# Editing a nanobody against an anti-sigma factor antagonist

The target was an anti-sigma factor antagonist, a type of bacterial protein that helps regulate transcription. The site on it spanned several strands, their connecting loops and the neighbouring helices, with a mix of hydrophobic and charged residues.

Target sequence: MNMNKNEKFTATTQVENGTCTVYLRGELDLSVAQDFRQVMEPLAVNEKQDLVMNLKDLKYIDSTGIGILLSILKTRHGMAAGFLVTEVPDQIQKLFDMTGIAKFFAAQENTQ

Starting nanobody: EVQLVESGGGLVQAGGSLRLFCAASGFTSSTPPMSWLRQAPGKRREWVALIYGNGRTFYADSVKDRFTISRDNAKNTVSLQMNSLKPEDTAIYFCARKATDSPVVLANYFDYWGQGTQVTVSS

The predicted pose of the binder on its target:
């Protein structure tokens, strides 16, 4: 049963032209949070690269996962380092809206 | 007042190329981040490319290595060079301006939009 952990959630990186893109796939929740924090820590503090989180294939995220994304945002903003969150699926966007964290991704709500 | 006018769309065969242009006016003192987005028939609008005032660029996966966004700040124009076009690139392409210098930029956060230019890629 626990053999599907790596199929449950993956975070894969691709570095190209000074940009590190992290593709999130599957379900990001408490059960994978420790591993995800460990993967993201060196990437978040790397001011030599822009950081892009691509959420296209993310199916689910809970409050723990959202907290990790917010921590990364705060780190990148404090360093004045490039950070984008791209290709957010509709269901994840709705969750961001409902929890009120959209103001920390302020760029998403201008068109209201 | 800010106005964005796209041009350069048309009909092209698969494998071909097109260059889109966006003429911006009404910008007074800044070089805001500018983007191309597209909307295919029956689909929601999707982000294509983003360019910052300093020339940094970002692309959606579906167009990376085939499309190139560029800008000429002296002429207030943004261009999209589209190579190796595929039928799935068929869409109305919009030029859009990002409203703020927010460090978090998502494709759907833009305050000014052009009217769009049609690109049709035949198989």
């Amino acid at each position: 049963m626990n053999m599907n952990k790596n199929e449950k959630f993956t975070a894969t990186t691709q570095v190209e032209n000074g940009t590190c893109t992290v593709y999130l796939r599957g379900e990001l929740d408490l059960s994978v949070a420790q591993d995800f924090r460990q993967v993201m820590e060196p990437l978040a503090v790397n001011e030599k690269q822009d950081l892009v989180m691509n959420l296209k294939d993310l199916k689910y995220i809970d409050s723990t996962g959202i907290g990790i994304l917010l921590s990364i945002l705060k780190t990148r903003h404090g360093m004045a380092a490039g950070f984008l969150v791209t290709e957010v699926p509709d269901q994840i966007q709705k969750l961001f809206d409902m929890t009120g964290i959209a103001k920390f991704f302020a760029a998403q709500e201008n068109t209201q | 007042e800010v106005q964005l006018v796209e041009s350069g769309g048309g009909l092209v065969q698969a494998g071909g190329s097109l260059r889109l242009f966006c003429a911006a006016s009404g910008f007074t003192s800044s070089t805001p981040p500018m983007s191309w987005l597209r909307q295919a028939p029956g689909k929601r609008r999707e982000w294509v490319a983003l360019i910052y005032g300093n020339g940094r660029t970002f692309y959606a996966d579906s167009v990376k290595d085939r499309f190139t966004i560029s800008r000429d700040n002296a002429k207030n124009t943004v261009s999209l060079q589209m190579n190796s076009l595929k039928p799935e690139d068929t869409a109305i392409y919009f030029c859009a301006r990002k409203a703020t210098d927010s460090p978090v930029v998502l494709a759907n956060y833009f305050d000014y939009w052009g009217q769009g230019t049609q690109v049709t890629v035949s198989s």

Residues are numbered sequentially along each chain, not by an antibody scheme. Every structure and every effect on binding here came from computation rather than experiment.

In the starting model, the nanobody's CDR2 loop lay against the target's strands. Binder L50 and F58 both touched target L84, while binder R56 formed a hydrogen bond with target T19 and a salt bridge with target D50. From the framework, R44 paired with target D90, W47 rested on target T86, and D61 engaged target Y23 and K56. In CDR3, binder V104, L106 and Y109 met target F105, V88 and A106, respectively.

Every change below was made to the nanobody, and each variant was built from and compared with the best design so far.

## Trial 1: S102G

S102G, in CDR3, was predicted to be strongly deleterious. The serine had no consistent partner on the target, yet the glycine variant could not be placed reliably. Contacts do not explain this, although glycine may have made the loop too flexible.

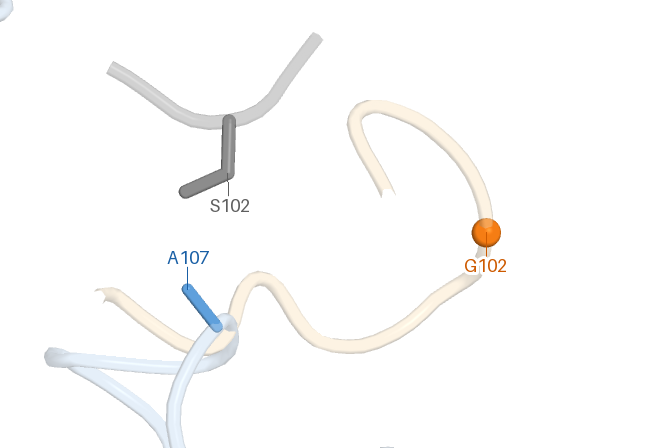
S102G near target A107, with the variant overlaid on the earlier pose (old side chain gray, new one orange, target residues blue). Each close-up shows one of several predicted models, with close polar atoms joined by dashes; the discussion ignores those that don't recur across predictions.

## Trial 2: L106W/Y109A

With L106W/Y109A in CDR3, the modelled interface deteriorated. The tryptophan kept the leucine's contact with target V88 and also reached target Q93, F96, A102 and F105. The alanine lost the tyrosine's contact with target A106 and found no replacement. Removing one aromatic ring may have outweighed adding another, or the tryptophan may have been too bulky; the two effects could not be separated.

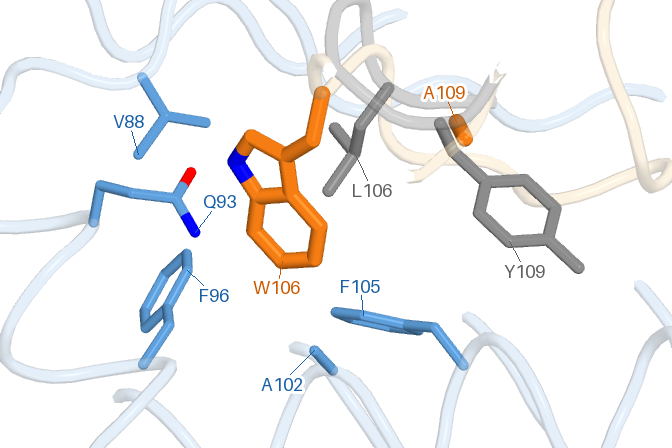
L106W/Y109A with target V88, Q93, F96, A102 and F105, the old binder overlaid on the new pose.

## Trial 3: R56K

R56K, in CDR2, was predicted to be neutral. Lysine preserved the salt bridge to target D50 but lost the hydrogen bond to target T19, suggesting that the positive charge mattered more than that bond. The arginine stayed.

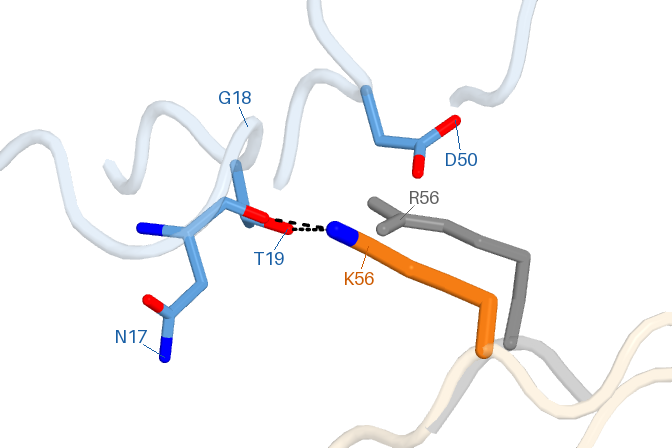
R56K beside target N17, G18, T19 and D50.

## Trial 4: N108Q/Y109M

The CDR3 pair N108Q/Y109M was expected to reduce affinity. Binder N108 had only grazed target Q93, whereas the longer glutamine formed hydrogen bonds with target Q93 and D97. The methionine lay against target A102, where the tyrosine had met target A106. The new polar bonds may have been too little to make up for the missing ring.

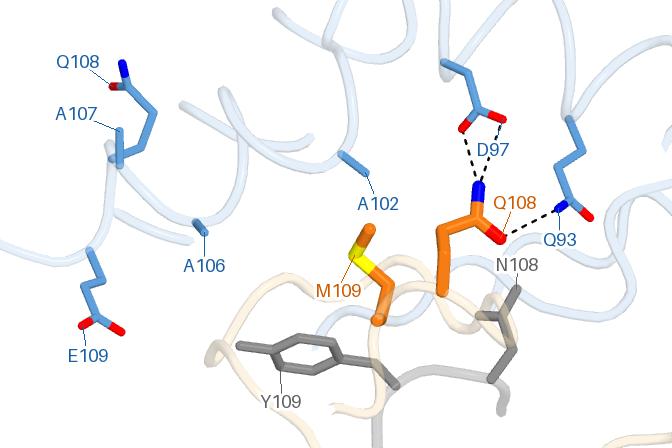
N108Q/Y109M with target Q93, D97, A102, A106, A107, Q108 and E109.

## Trial 5: S102R/V104T

The S102R/V104T variant was predicted to bind far worse. Of these CDR3 residues, S102 had no lasting contact, while V104 sat against target F105. The variant had no dependable placement from which to read new contacts. Threonine's hydroxyl may have suited the aromatic neighbour poorly, but the large, charged arginine could also have been responsible.

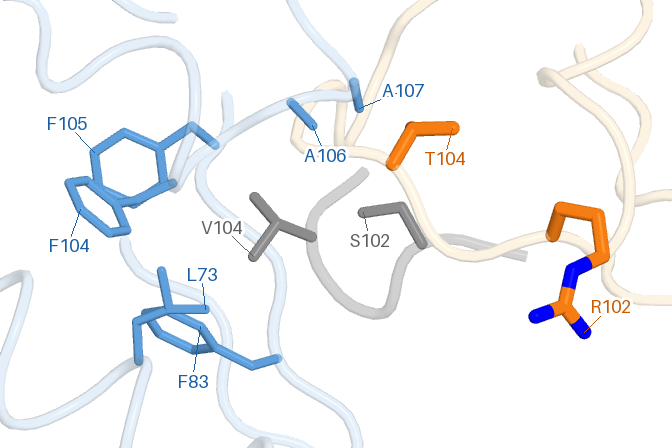
S102R/V104T overlaid on the earlier pose, with target L73, F83, F104, F105, A106 and A107.

## Trial 6: Y109M

Y109M alone was expected to reduce affinity sharply. The tyrosine had rested on target A106, and with methionine the nanobody's position became uncertain. A flexible chain was apparently a poor substitute for the rigid ring and its hydroxyl. The same change had cost less in trial 4, so N108Q may have cushioned it there through its hydrogen bonds.

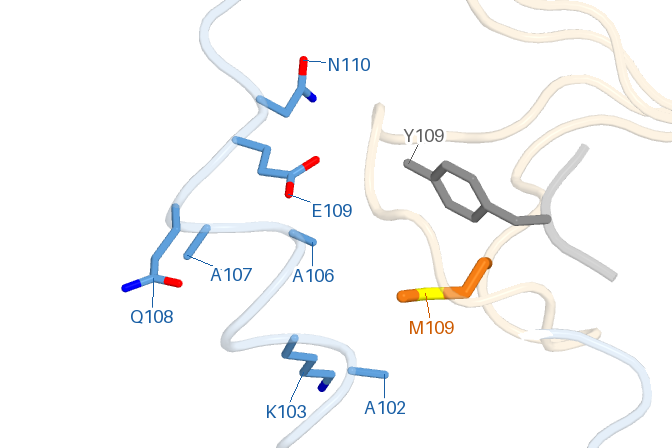
Y109M with target A102, K103, A106, A107, Q108, E109 and N110.

## Trial 7: Y109V

Y109V was predicted to be highly deleterious. With valine replacing the ring that had touched target A106, no clear binding arrangement emerged. Together with the methionine result, this suggested that hydrophobicity alone was not enough at binder position 109.

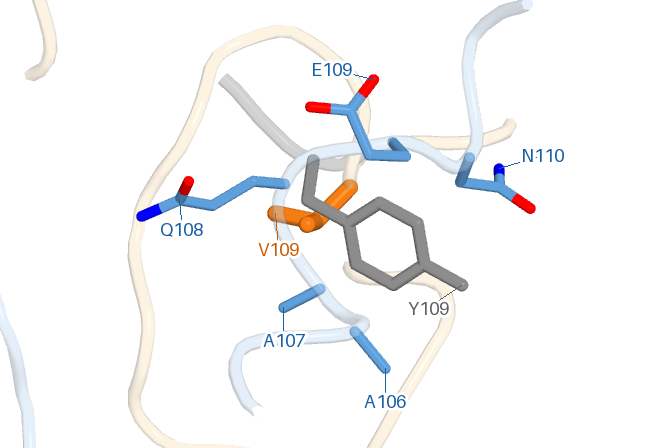
Y109V overlaid on the earlier pose, with target A106, A107, Q108, E109 and N110.

## Trial 8: K98S/A107V

With K98S/A107V in CDR3, the modelled interface improved, and this became the best design so far. Neither lysine nor serine at binder position 98 made a persistent contact. The alanine at 107 had made none either, but valine settled against target T86 and formed a backbone-to-backbone hydrogen bond with target V85.

The pose also shifted. Binder P103 gained contact with target A80 and a backbone hydrogen bond with target F83, binder V104 reached target R76, and binder L106 left target V88. Valine's branched side chain favors an extended backbone, which may have helped CDR3 pair with the target's strand. Neither change was tested alone, however, and both were carried forward.

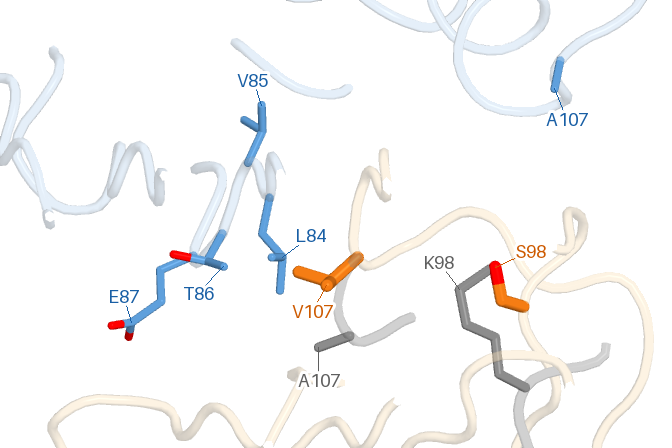
K98S/A107V with target L84, V85, T86, E87 and A107.

## Trial 9: P103N/V107E

P103N/V107E was expected to reduce affinity greatly. Binder P103 had touched target A80 and A81, and binder V107 target T86, while their backbones bonded to target F83 and V85. With polar residues at both CDR3 positions, the complex could not be modelled with confidence. Losing proline's rigidity, or putting a negative charge near target E87, could have disturbed the strand pairing.

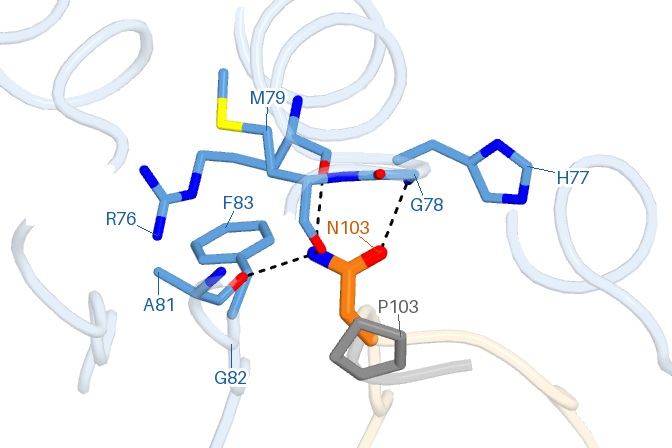
P103N with target R76, H77, G78, M79, A81, G82 and F83.

## Trial 10: P103N/Y109A

The P103N/Y109A variant was predicted to bind much worse. In the best design so far, binder Y109 formed hydrogen bonds with target Q93 and D97 and leaned on target A102. Alanine cannot make those side-chain bonds, and the proline beside target A80 and A81 was gone too. No reliable pose remained, and either loss could have been the cause.

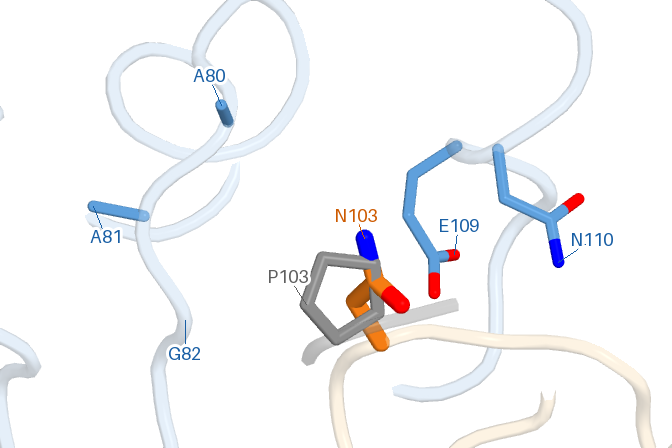
P103N with target A80, A81, G82, E109 and N110.

## Trial 11: V107L

V107L was predicted to be deleterious. Leucine kept the backbone bond to target V85 and the contact with target T86, and added target L84. Elsewhere, binder R56 gained a hydrogen bond to the backbone of target N17, but binder Y52 lost target L84, binder V104 lost target L73, and binder K64 lost its salt bridge to target E16. The longer side chain may have gained local contact at the expense of the wider fit.

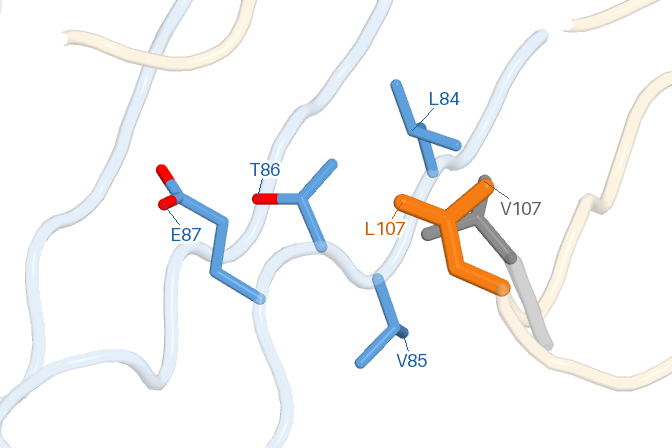
V107L against target L84, V85, T86 and E87.

## Trial 12: L106R

With L106R, the modelled interface deteriorated severely. This CDR3 leucine had been nestled among target V85, F96 and F105, and the arginine variant found no convincing placement. Burying a charge among those hydrophobic side chains was probably too costly.

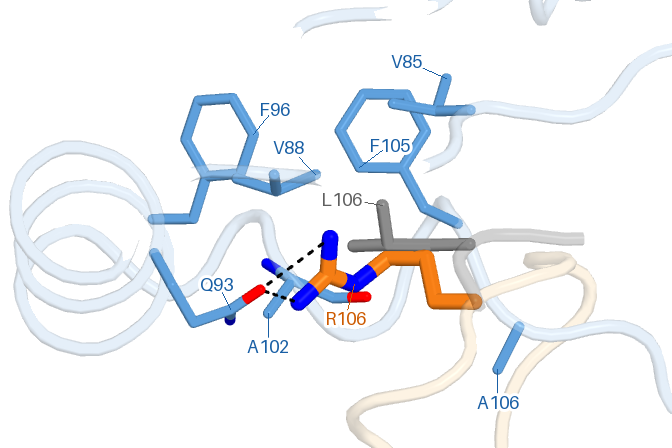
L106R with target V85, V88, Q93, F96, A102, F105 and A106.

## Trial 13: D111P

D111P, near the end of CDR3, was expected to enhance affinity greatly, and it joined K98S/A107V in the best design so far. The aspartate had no regular partner, whereas proline lay against target E109. Binder Y52 and P103 both gained contact with target G82, and binder R56 gained a hydrogen bond to the backbone of target N17.

Proline may have held the loop in a suitable shape, and removing a negative charge near target E109 may also have helped. The gain belonged to this single change, though its mechanism remained an inference.

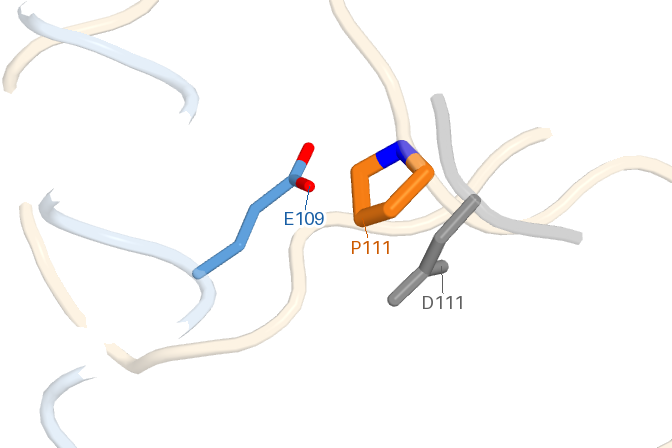
D111P beside target E109.

## Trial 14: Y52L/A99P

The Y52L/A99P variant was predicted to bind worse. In CDR2, the tyrosine had reached target G82, while the shorter leucine made no sustained contact. In CDR3, both alanine and proline touched target E109. The lost tyrosine contact was the visible difference, but the proline could also have strained the loop.

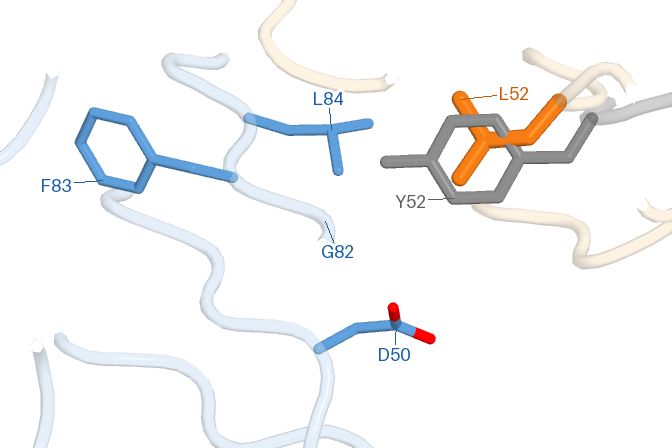
Y52L with target D50, G82, F83 and L84.

## Trial 15: R56T/P111Y

R56T/P111Y was expected to reduce affinity. Threonine only brushed target D50, giving up arginine's salt bridge and its hydrogen bonds to target N17 and T19. Tyrosine, like the proline before it, contacted target E109. Binder V104 gained target F104, but binder Y52 lost target G82, and binder D61 lost hydrogen bonds to target Y23 and E87.

A cost from losing the positive charge would fit the neutral result for R56K, although the loss of proline's rigidity could have contributed as well.

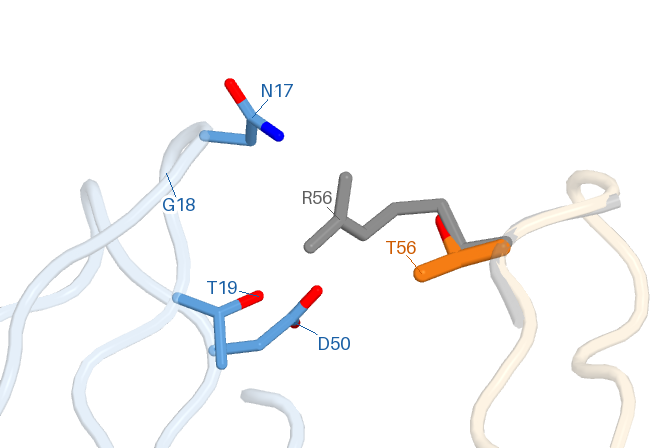
R56T beside target N17, G18, T19 and D50.

## Trial 16: L106D

L106D was predicted to be severely deleterious. With aspartate replacing the leucine that had sat against target V85, F96 and F105, the model gave no trustworthy pose. Both a positive and a negative residue had now fared badly here, which pointed to a need for a nonpolar side chain.

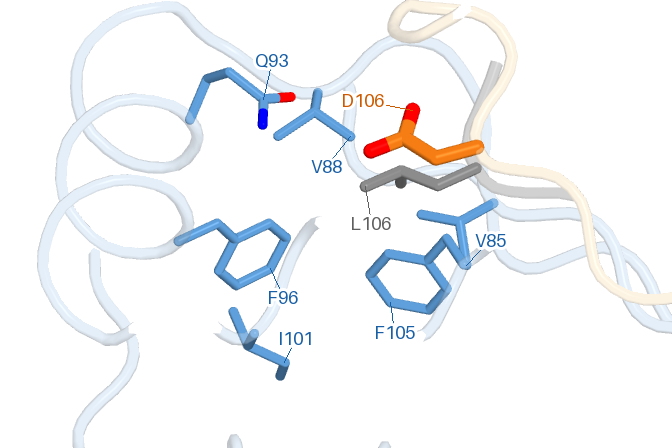
L106D with target V85, V88, Q93, F96, I101 and F105.

## The final design

The best design overall came from trial 13 and carried K98S/A107V/D111P. It was predicted to bind far better than the starting nanobody, and its interface was modelled with confidence.

Final nanobody: EVQLVESGGGLVQAGGSLRLFCAASGFTSSTPPMSWLRQAPGKRREWVALIYGNGRTFYADSVKDRFTISRDNAKNTVSLQMNSLKPEDTAIYFCARSATDSPVVLVNYFPYWGQGTQVTVSS

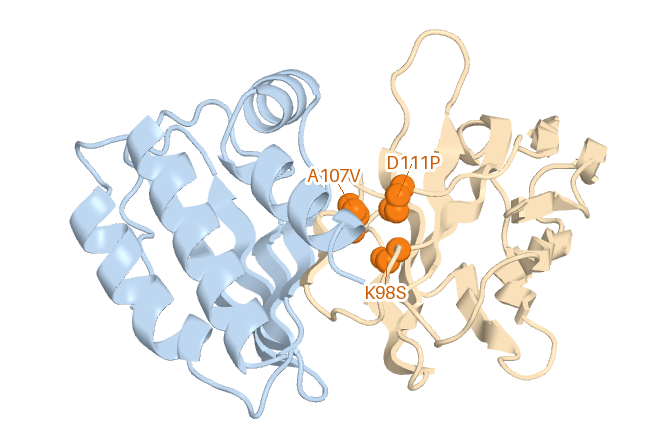
The whole final complex, with the target pale blue, the binder pale orange and the side chains that differ from the start as orange spheres.

## What this target wants from a binder

The predictions favored a CDR3 that ran along the target's strand, with the backbones of binder P103, V105 and V107 bonded to target F83 and V85. Valine suited position 107 better than leucine. Hydrophobic side chains anchored this stretch: binder V104 against target L73, R76, H77, F83 and F105, and binder L106 against target V85, F96 and F105. Further along, the models preferred tyrosine at binder 109, bonded to target D97 and resting on target A102, and proline at binder 111, beside target E109.

Outside CDR3, they favored a positive residue at binder 56, facing target D50. The best design also kept binder Y52 on target G82, binder L50 and F58 on target L84, and the framework contacts of R44, W47, D61 and K64, though none of these was varied alone.

The predictions argued against a charge at binder 106, methionine or valine at 109, and glycine at 102, even though the serine there had no consistent contact. Polar replacements at binder 103, 104 and 107 also looked unfavorable, but were seen only in paired changes.